A lone tryptophan lies exposed on a strand of the cold shock protein from Corynebacterium otitidis, a member of the CspA family. With nearby phenylalanines and a tyrosine, it forms an aromatic patch edged by charged loops, and this is where a helical minibinder of 83 residues sits.

The target's sequence: MPRGKVKWYDADKGFGFASNPGFEDVYIGKQVLPEGVDELFPGQRVEFDFASGRRGPQALRLAVLDKPRTPHHKHSPEELNSMIEDVVRLLEGGVQSQLRNGRFPGRKEGEQVAEILRAIAAELDR

The starting binder's sequence: NLSEEEKEDLLMGAMFRAAREEPERFNRFMDRAIAVARRLGLGDLEFEEMPEAMLSSPEFLDEMIELAEPFPDLRRALERVRQ

Structure prediction before any mutation:
């Protein structure tokens, strides 16, 4: 199977292109992304099958050979630690006390805590 | 006379070529096309949905012809399917 690199992929528009050394760039549609892959980044190594038709080369299957890379953290270690301290305080001081009393936190409180938890998880799972 | 499927293929092919040859300029065209589609009530369109939307909405198609001025091959394809 040919191997190349992602030239670019726009997840909002659902398309992009990969290089195929010595040949035309290969179209990458949203539907050929591997399960669990929502984005591709420039320079990622990929392996693909393609068909060449009237529209030019189009990928039929695509596999990502590199692990996804995040080129930098969105938060410094100090910021991440502060976020962790904040969410621990919110969980212990509010959410858990309400749960012990048989109540769920309100929508605004739940959304605030969930947003912080997702941001922490994203930084730790890079 | 082209069938609807043949018209979609013609438009998609022209869009592929424009995106491959001038990716940054084509990306700006797509941003503008998406904004027009939203204004016309066609929703949030992805790349592969554009030809069907253009063929189902004469207003959208006419605006795409205007936007495609920098892309002669794409504009010709749009005008051909307009007929």
């Amino acid at each position: 199977m040919p191997r190349g690199k992602v030239k670019w992929y726009d997840a909002d528009k659902g398309f992009g292109f990969a290089s195929n050394p010595g040949f035309e760039d290969v179209y990458i549609g949203k539907q050929v992304l591997p399960e669990g892959v929502d984005e591709l980044f420039p320079g990622q190594r990929v392996e693909f099958d393609f068909a060449s038709g009237r529209r030019g080369p189009q990928a039929l299957r695509l596999a990502v050979l590199d692990k996804p890379r995040t080129p930098h953290h969105k938060h410094s270690p100090e910021e991440l630690n502060s976020m962790i301290e904040d969410v621990v305080r919110l969980l212990e001081g509010g959410v858990q006390s309400q749960l012990r009393n048989g109540r769920f936190p309100g929508r605004k409180e739940g959304e605030q805590v969930a947003e912080i938890l997702r941001a922490i998880a994203a930084e730790l799972d890079r | 006379n082209l069938s609807e499927e043949e018209k979609e293929d013609l438009l998609m092919g022209a869009m592929f070529r424009a995106a491959r040859e001038e990716p940054e300029r084509f990306n700006r065209f797509m941003d503008r096309a998406i904004a027009v589609a939203r204004r016309l009530g066609l929703g949030d369109l992805e790349f592969e949905e554009m030809p069907e939307a253009m063929l189902s909405s004469p207003e959208f198609l006419d605006e795409m012809i205007e936007l495609a001025e920098p892309f002669p091959d794409l504009r010709r394809a749009l005008e051909r399917v307009r007929q």

All structures and effects on binding described here are computed predictions, not laboratory measurements. Each step makes a substitution in the working design, the best binder so far, and is judged against it.

## Step 1: N27L

What happens when leucine replaces asparagine in the binder's second helix? With N27L, the modelled interface improves greatly. The asparagine makes a hydrogen bond to target K13, whereas leucine nestles among target W8, D10, K13 and F15, and binder A19 now reaches F15 too. A nonpolar side chain probably suits these aromatic rings and the hydrocarbon stem of the lysine. N27L enters the working design.

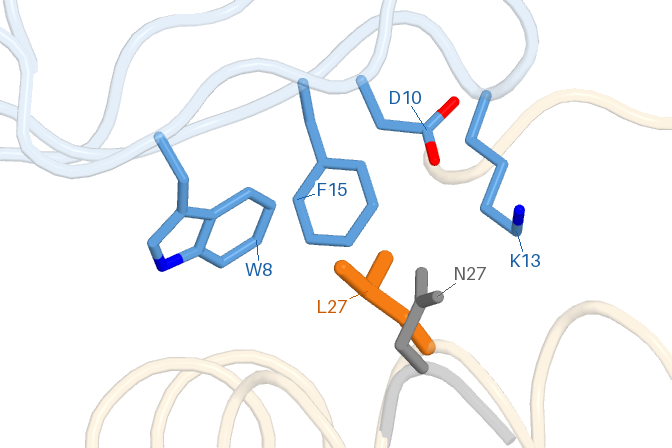
N27L, with the old side chain in gray, the new one in orange, and target W8, D10, K13 and F15 in blue. Each close-up shows one of several predicted models, with close polar atoms joined by dashes; the text follows the consensus of the predictions, so the two can differ.

## Step 2: L27H

How does histidine fare in the same place? L27H is predicted to bind far more weakly. Of leucine's partners on the target, histidine keeps only D10, and binder A19 loses target F15. The flat, polar ring seems a poor match for this hollow, so leucine stays.

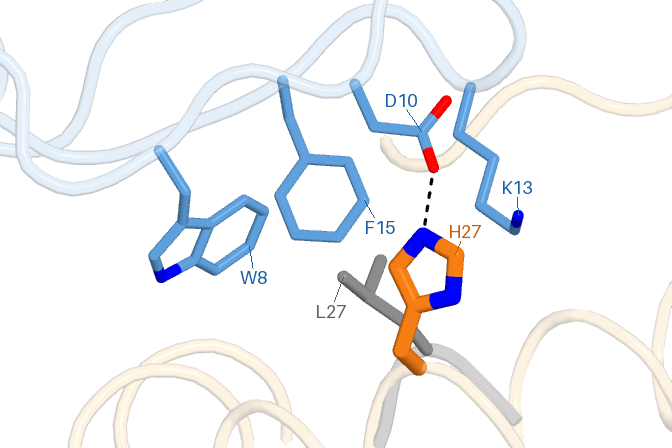
L27H beside target W8, D10, K13 and F15.

## Step 3: E79R

Does reversing a charge in the binder's fifth helix matter? E79R leaves predicted binding about the same. Neither glutamate nor arginine makes lasting contact with the target, which probably explains the indifference. The substitution is not kept.

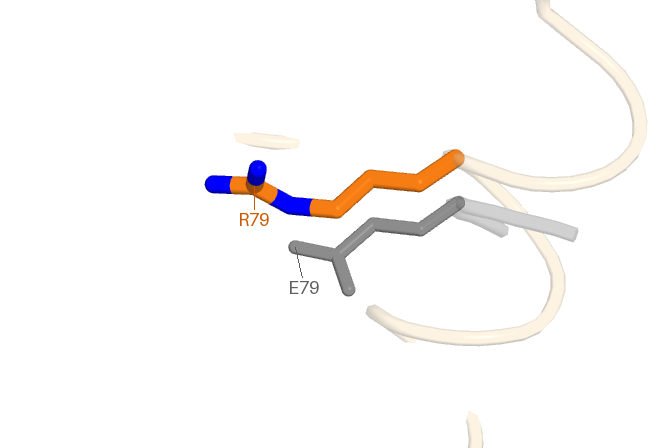
E79R, with no target residue near enough to draw.

## Step 4: E46F

What about phenylalanine in the loop before the binder's third helix? E46F is predicted to destabilize the complex severely. The glutamate rests against target K13 and forms a salt bridge with target K30. The variant cannot be placed reliably on the target, so this step alone cannot separate the effect of lost charge from that of added bulk.

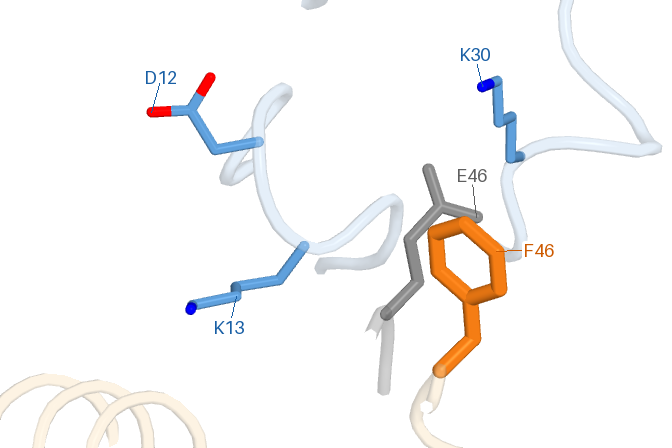
E46F near target D12, K13 and K30.

## Step 5: D31F

How does phenylalanine compare with aspartate in the binder's second helix? With D31F, the modelled interface deteriorates sharply. Aspartate pairs with the positive charge of target K13, which an uncharged ring cannot do in the same way. Losing that salt bridge is a plausible cause, although the variant's position is too uncertain to confirm it.

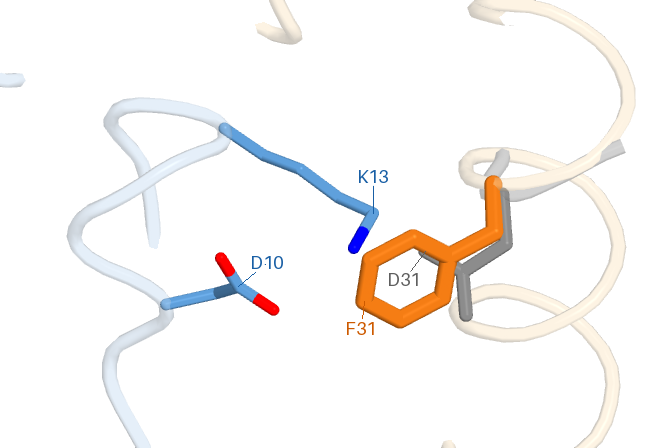
D31F laid onto the earlier design's pose, with target D10 and K13.

## Step 6: F47Y

What does an added hydroxyl do in the binder's third helix? F47Y is predicted to bind more weakly. Tyrosine still lies against target F15 and Y27, but the hydrogen bond between this position's backbone and that of target K13 disappears.

Elsewhere, binder F16 trades target Q58 for F17, binder A19 loses target F15, and binder E46 loses target K13. New contacts from binder E8 and D9 to target R55 do not compensate. The hydroxyl may nudge the whole binder out of position, and phenylalanine is retained.

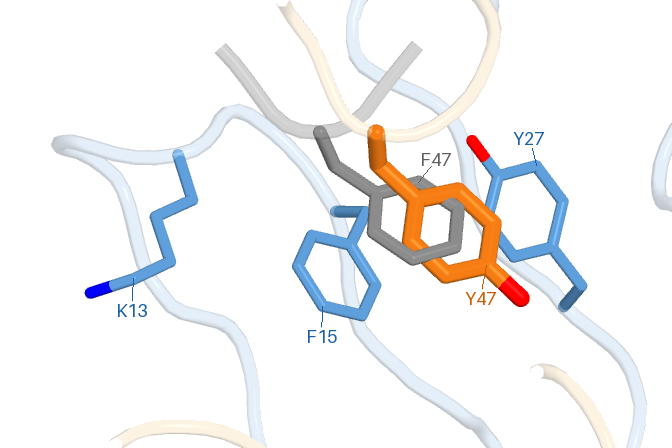
F47Y with target K13, F15 and Y27.

## Step 7: E46L

Back in the binder's loop, how does leucine compare with glutamate? E46L makes no appreciable difference to the modelled interface. Leucine keeps the contact with target K13 and gives up the salt bridge to target K30. That bridge therefore looks dispensable, and phenylalanine's trouble here more likely comes from its size or shape. The working design keeps glutamate.

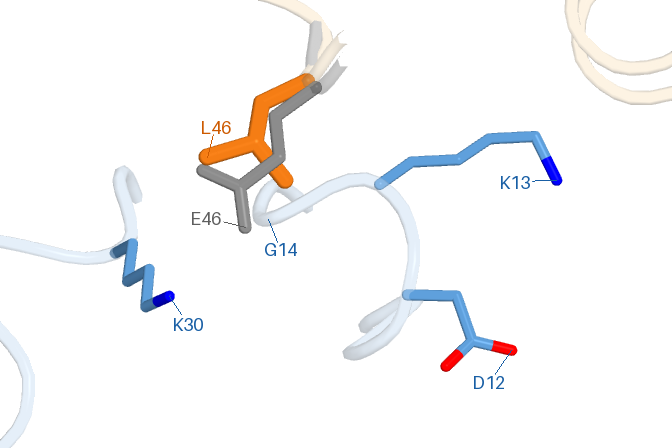
E46L near target D12, K13, G14 and K30.

## Step 8: E48L

What does the same exchange do two residues along, in the binder's third helix? E48L is predicted to bind much more weakly. This glutamate both leans on target Y27 and makes a hydrogen bond to it. Leucine's side chain cannot form such a bond, which may be part of the problem, but the variant yields no dependable arrangement to inspect.

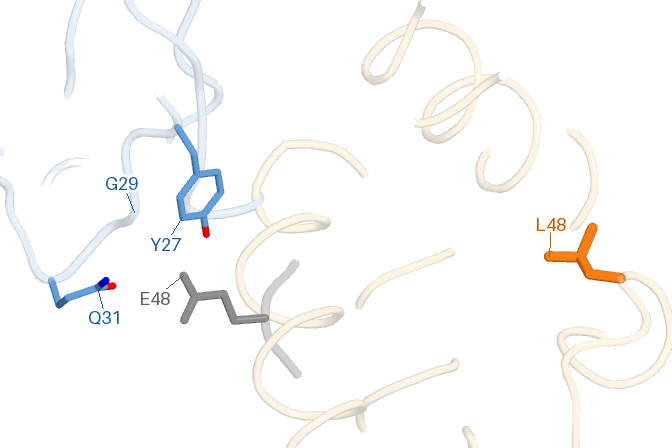
E48L superimposed on the earlier design's pose, with target Y27, G29 and Q31.

## Step 9: A19E

What follows when an alanine in the binder's first helix becomes glutamate? A19E is predicted to destabilize the complex greatly. Alanine's methyl group fits against target F15 and F17, while the glutamate variant finds no convincing placement. A longer, charged side chain would probably crowd these rings and be partly cut off from water.

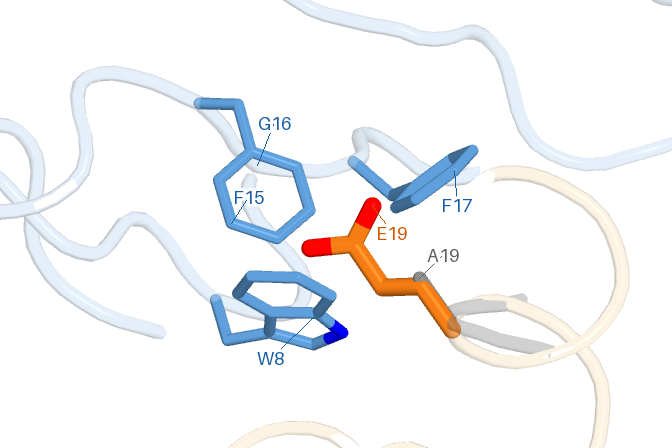
A19E laid onto the earlier design's pose, with target W8, F15, G16 and F17.

## Step 10: L27D

How does aspartate, branched much like leucine, behave at binder position 27? The modelled interface deteriorates badly with L27D. Leucine's packing against target W8, D10, K13 and F15 gives way to an unreliable pose. Although K13 offers an opposite charge, aspartate is probably ill suited to the aromatic rings and may be repelled by D10.

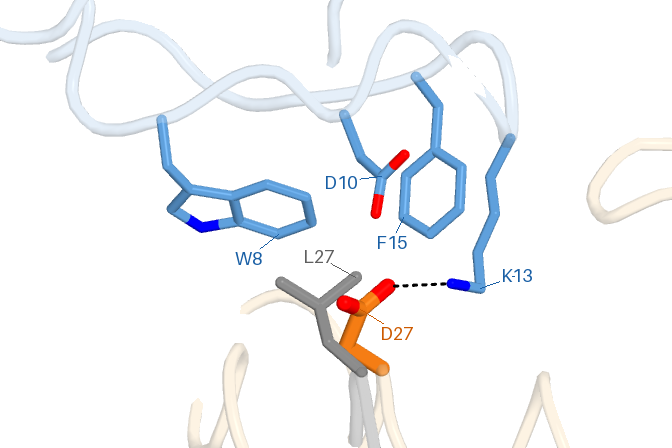
L27D among target W8, D10, K13 and F15.

## Step 11: L27K

And a positive charge there? L27K is also predicted to bind far more weakly. Lysine touches only target W8. Binder A19 and E46 lose target F15 and K13 respectively, though binder R20 gains target D25. Since both charges fare poorly, the hollow appears to favor nonpolar packing over pairing with its charged rim.

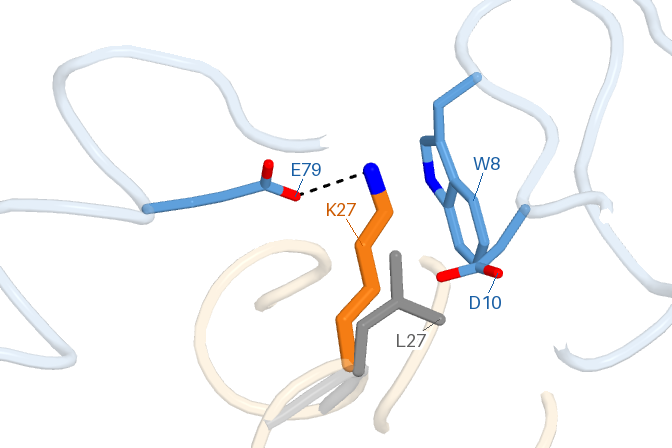
L27K, with the old binder laid onto the new pose and target W8, D10 and E79 drawn.

## Step 12: E48Y

What does tyrosine, both aromatic and polar, bring to binder position 48? E48Y is predicted to destabilize the complex markedly. It still rests on target Y27, but the hydrogen bond moves from Y27 to target Q58, and binder R20 picks up target D25. Meanwhile target K13 loses its packing with binder I34 and E46 and its backbone bond to binder F47. Accommodating the ring may draw the binder away from that lysine.

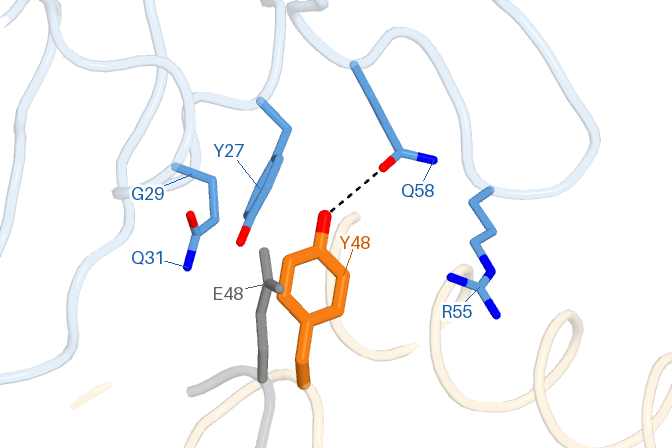
E48Y with target Y27, G29, Q31, R55 and Q58.

## Step 13: L27W

How does a larger hydrophobic residue do at binder position 27? With L27W, the modelled interface deteriorates steeply. No trustworthy pose replaces the one in which leucine fits beside target W8 and F15. Tryptophan is probably too bulky, which suggests that size matters here alongside nonpolar character.

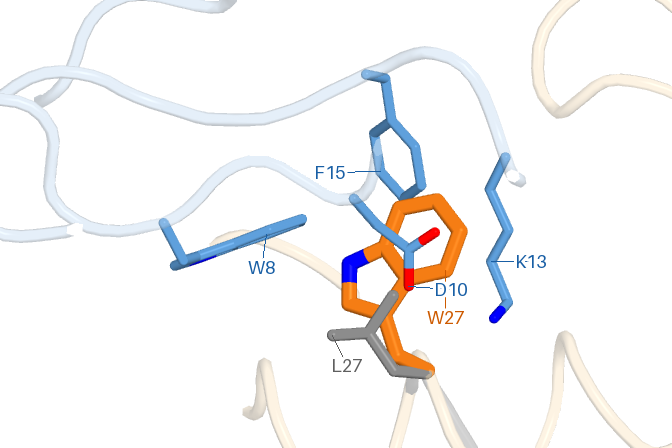
L27W superimposed on the earlier design's pose, with target W8, D10, K13 and F15.

## Step 14: E8V

Does valine in place of glutamate early in the binder's first helix change anything? E8V is predicted to bind about as tightly as the working design. Either side chain only grazes target R55, so there seems little to gain or lose. Glutamate remains.

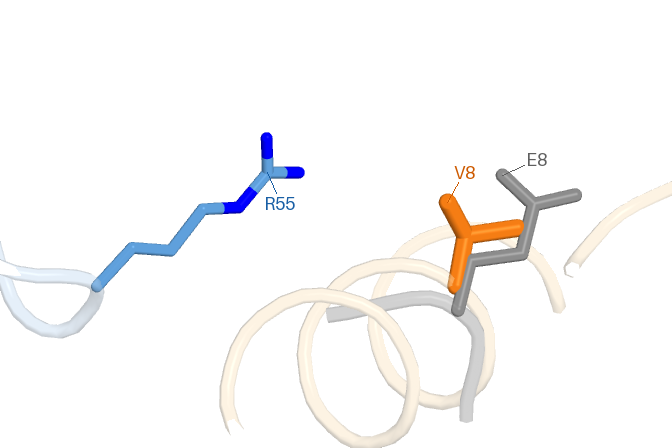
E8V near target R55.

## Step 15: R20A

What comes of trimming an arginine in that helix to alanine? R20A is predicted to destabilize the complex. Alanine touches target F17 just as arginine does, so the local contact does not explain the result. Further off, binder A19 loses target F15, and target K13 loses binder E46 and the backbone bond to binder F47, while binder E8 and D9 gain contacts with target R55. The long side chain may help keep the binder seated.

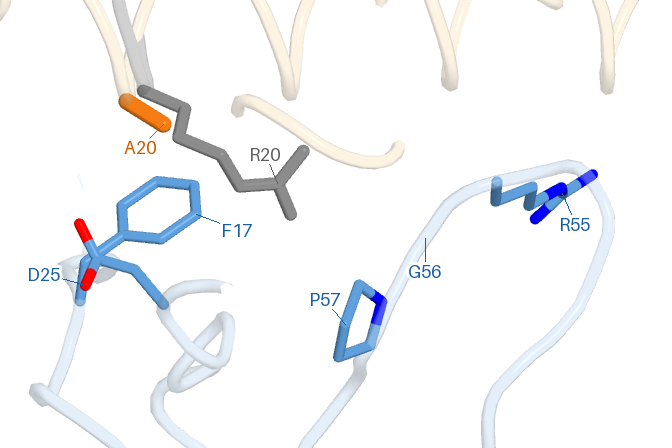
R20A with target F17, D25, R55, G56 and P57.

## Step 16: E48Q

How does glutamine, glutamate's neutral counterpart, serve at binder position 48? E48Q is predicted to bind much more weakly. The hydrogen bond to target Y27 survives, the packing against it is lost, and binder R20 gains target D25. These modest shifts hardly account for so large an effect. Leucine, tyrosine and glutamine all remove a negative charge, so the charge itself may matter.

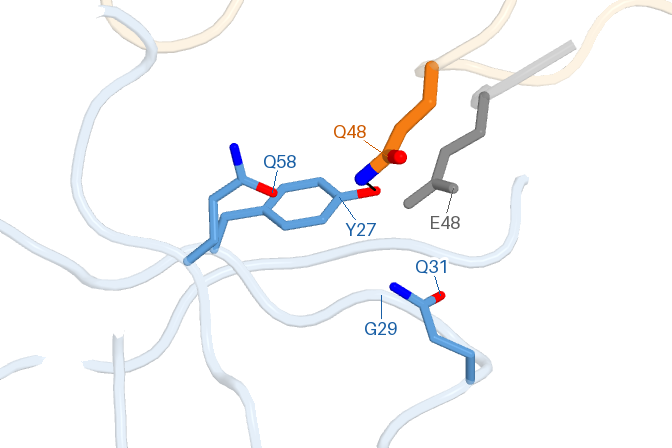
E48Q beside target Y27, G29, Q31 and Q58.

## Step 17: F16I

What if isoleucine replaces the phenylalanine in the binder's first helix? F16I is predicted to bind far more tightly. Phenylalanine contacts target Y27, R55 and Q58, and isoleucine keeps Y27 and R55 while exchanging Q58 for F17. Binder R20 also gains packing against target E24 and a hydrogen bond to the backbone of target D25. The smaller, branched side chain may let the helix settle more snugly. F16I joins the working design.

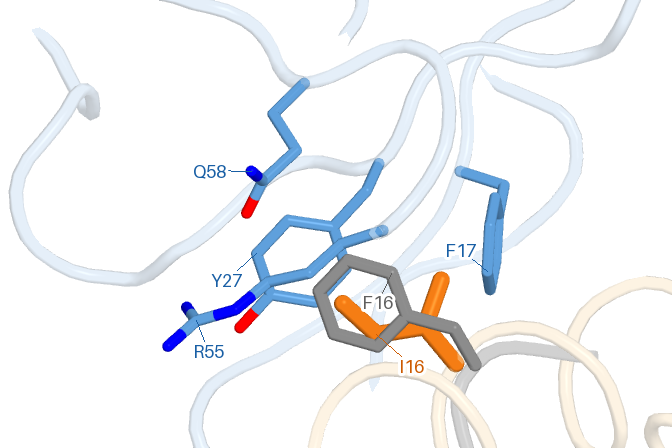
F16I among target F17, Y27, R55 and Q58.

## Step 18: S3P

What does proline do in the loop at the binder's amino terminus? S3P leaves the modelled interface essentially unchanged. Proline restricts the backbone, but neither it nor serine engages the target in any sustained way. The substitution is not carried forward.

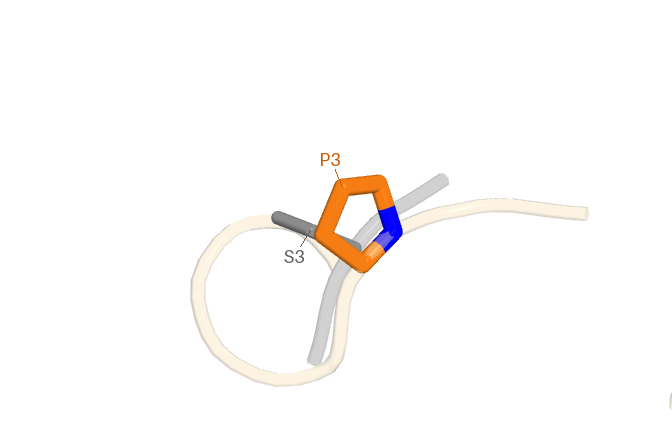
S3P, with no target residue close enough to show.

## What the target wants

The best design overall carries N27L and F16I. It is predicted to bind far more tightly than the starting binder, and its interface is modelled with confidence.

Its sequence: NLSEEEKEDLLMGAMIRAAREEPERFLRFMDRAIAVARRLGLGDLEFEEMPEAMLSSPEFLDEMIELAEPFPDLRRALERVRQ

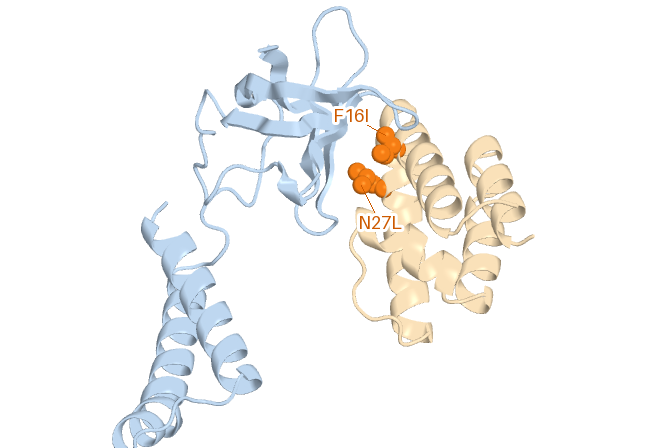
The whole final complex, with the target in pale blue, the binder in pale orange, and the side chains changed by N27L and F16I as orange spheres.

The predictions favor medium-sized aliphatic side chains over the target's aromatic patch: leucine at binder position 27, beside target W8 and F15, and isoleucine at 16, against target F17 and Y27. Around them, the binder does better with alanine than glutamate at 19, and with phenylalanine than tyrosine at 47, where its backbone bonds to target K13.

At the rim, they favor keeping binder D31 paired with target K13, binder E48 against target Y27, and binder R20 reaching across target F17 to a salt bridge with target E24. Binder D9, M12, P23, F26, M30 and I34 also make contact, but their preferences are untested.

The changes to avoid, by these predictions, are polar, charged or oversized residues at binder position 27, phenylalanine at 31 or 46, and loss of the glutamate at 48, even to glutamine. Position 46 accepts either glutamate or leucine, and the substitutions tried at the outlying positions 3, 8 and 79 make little difference.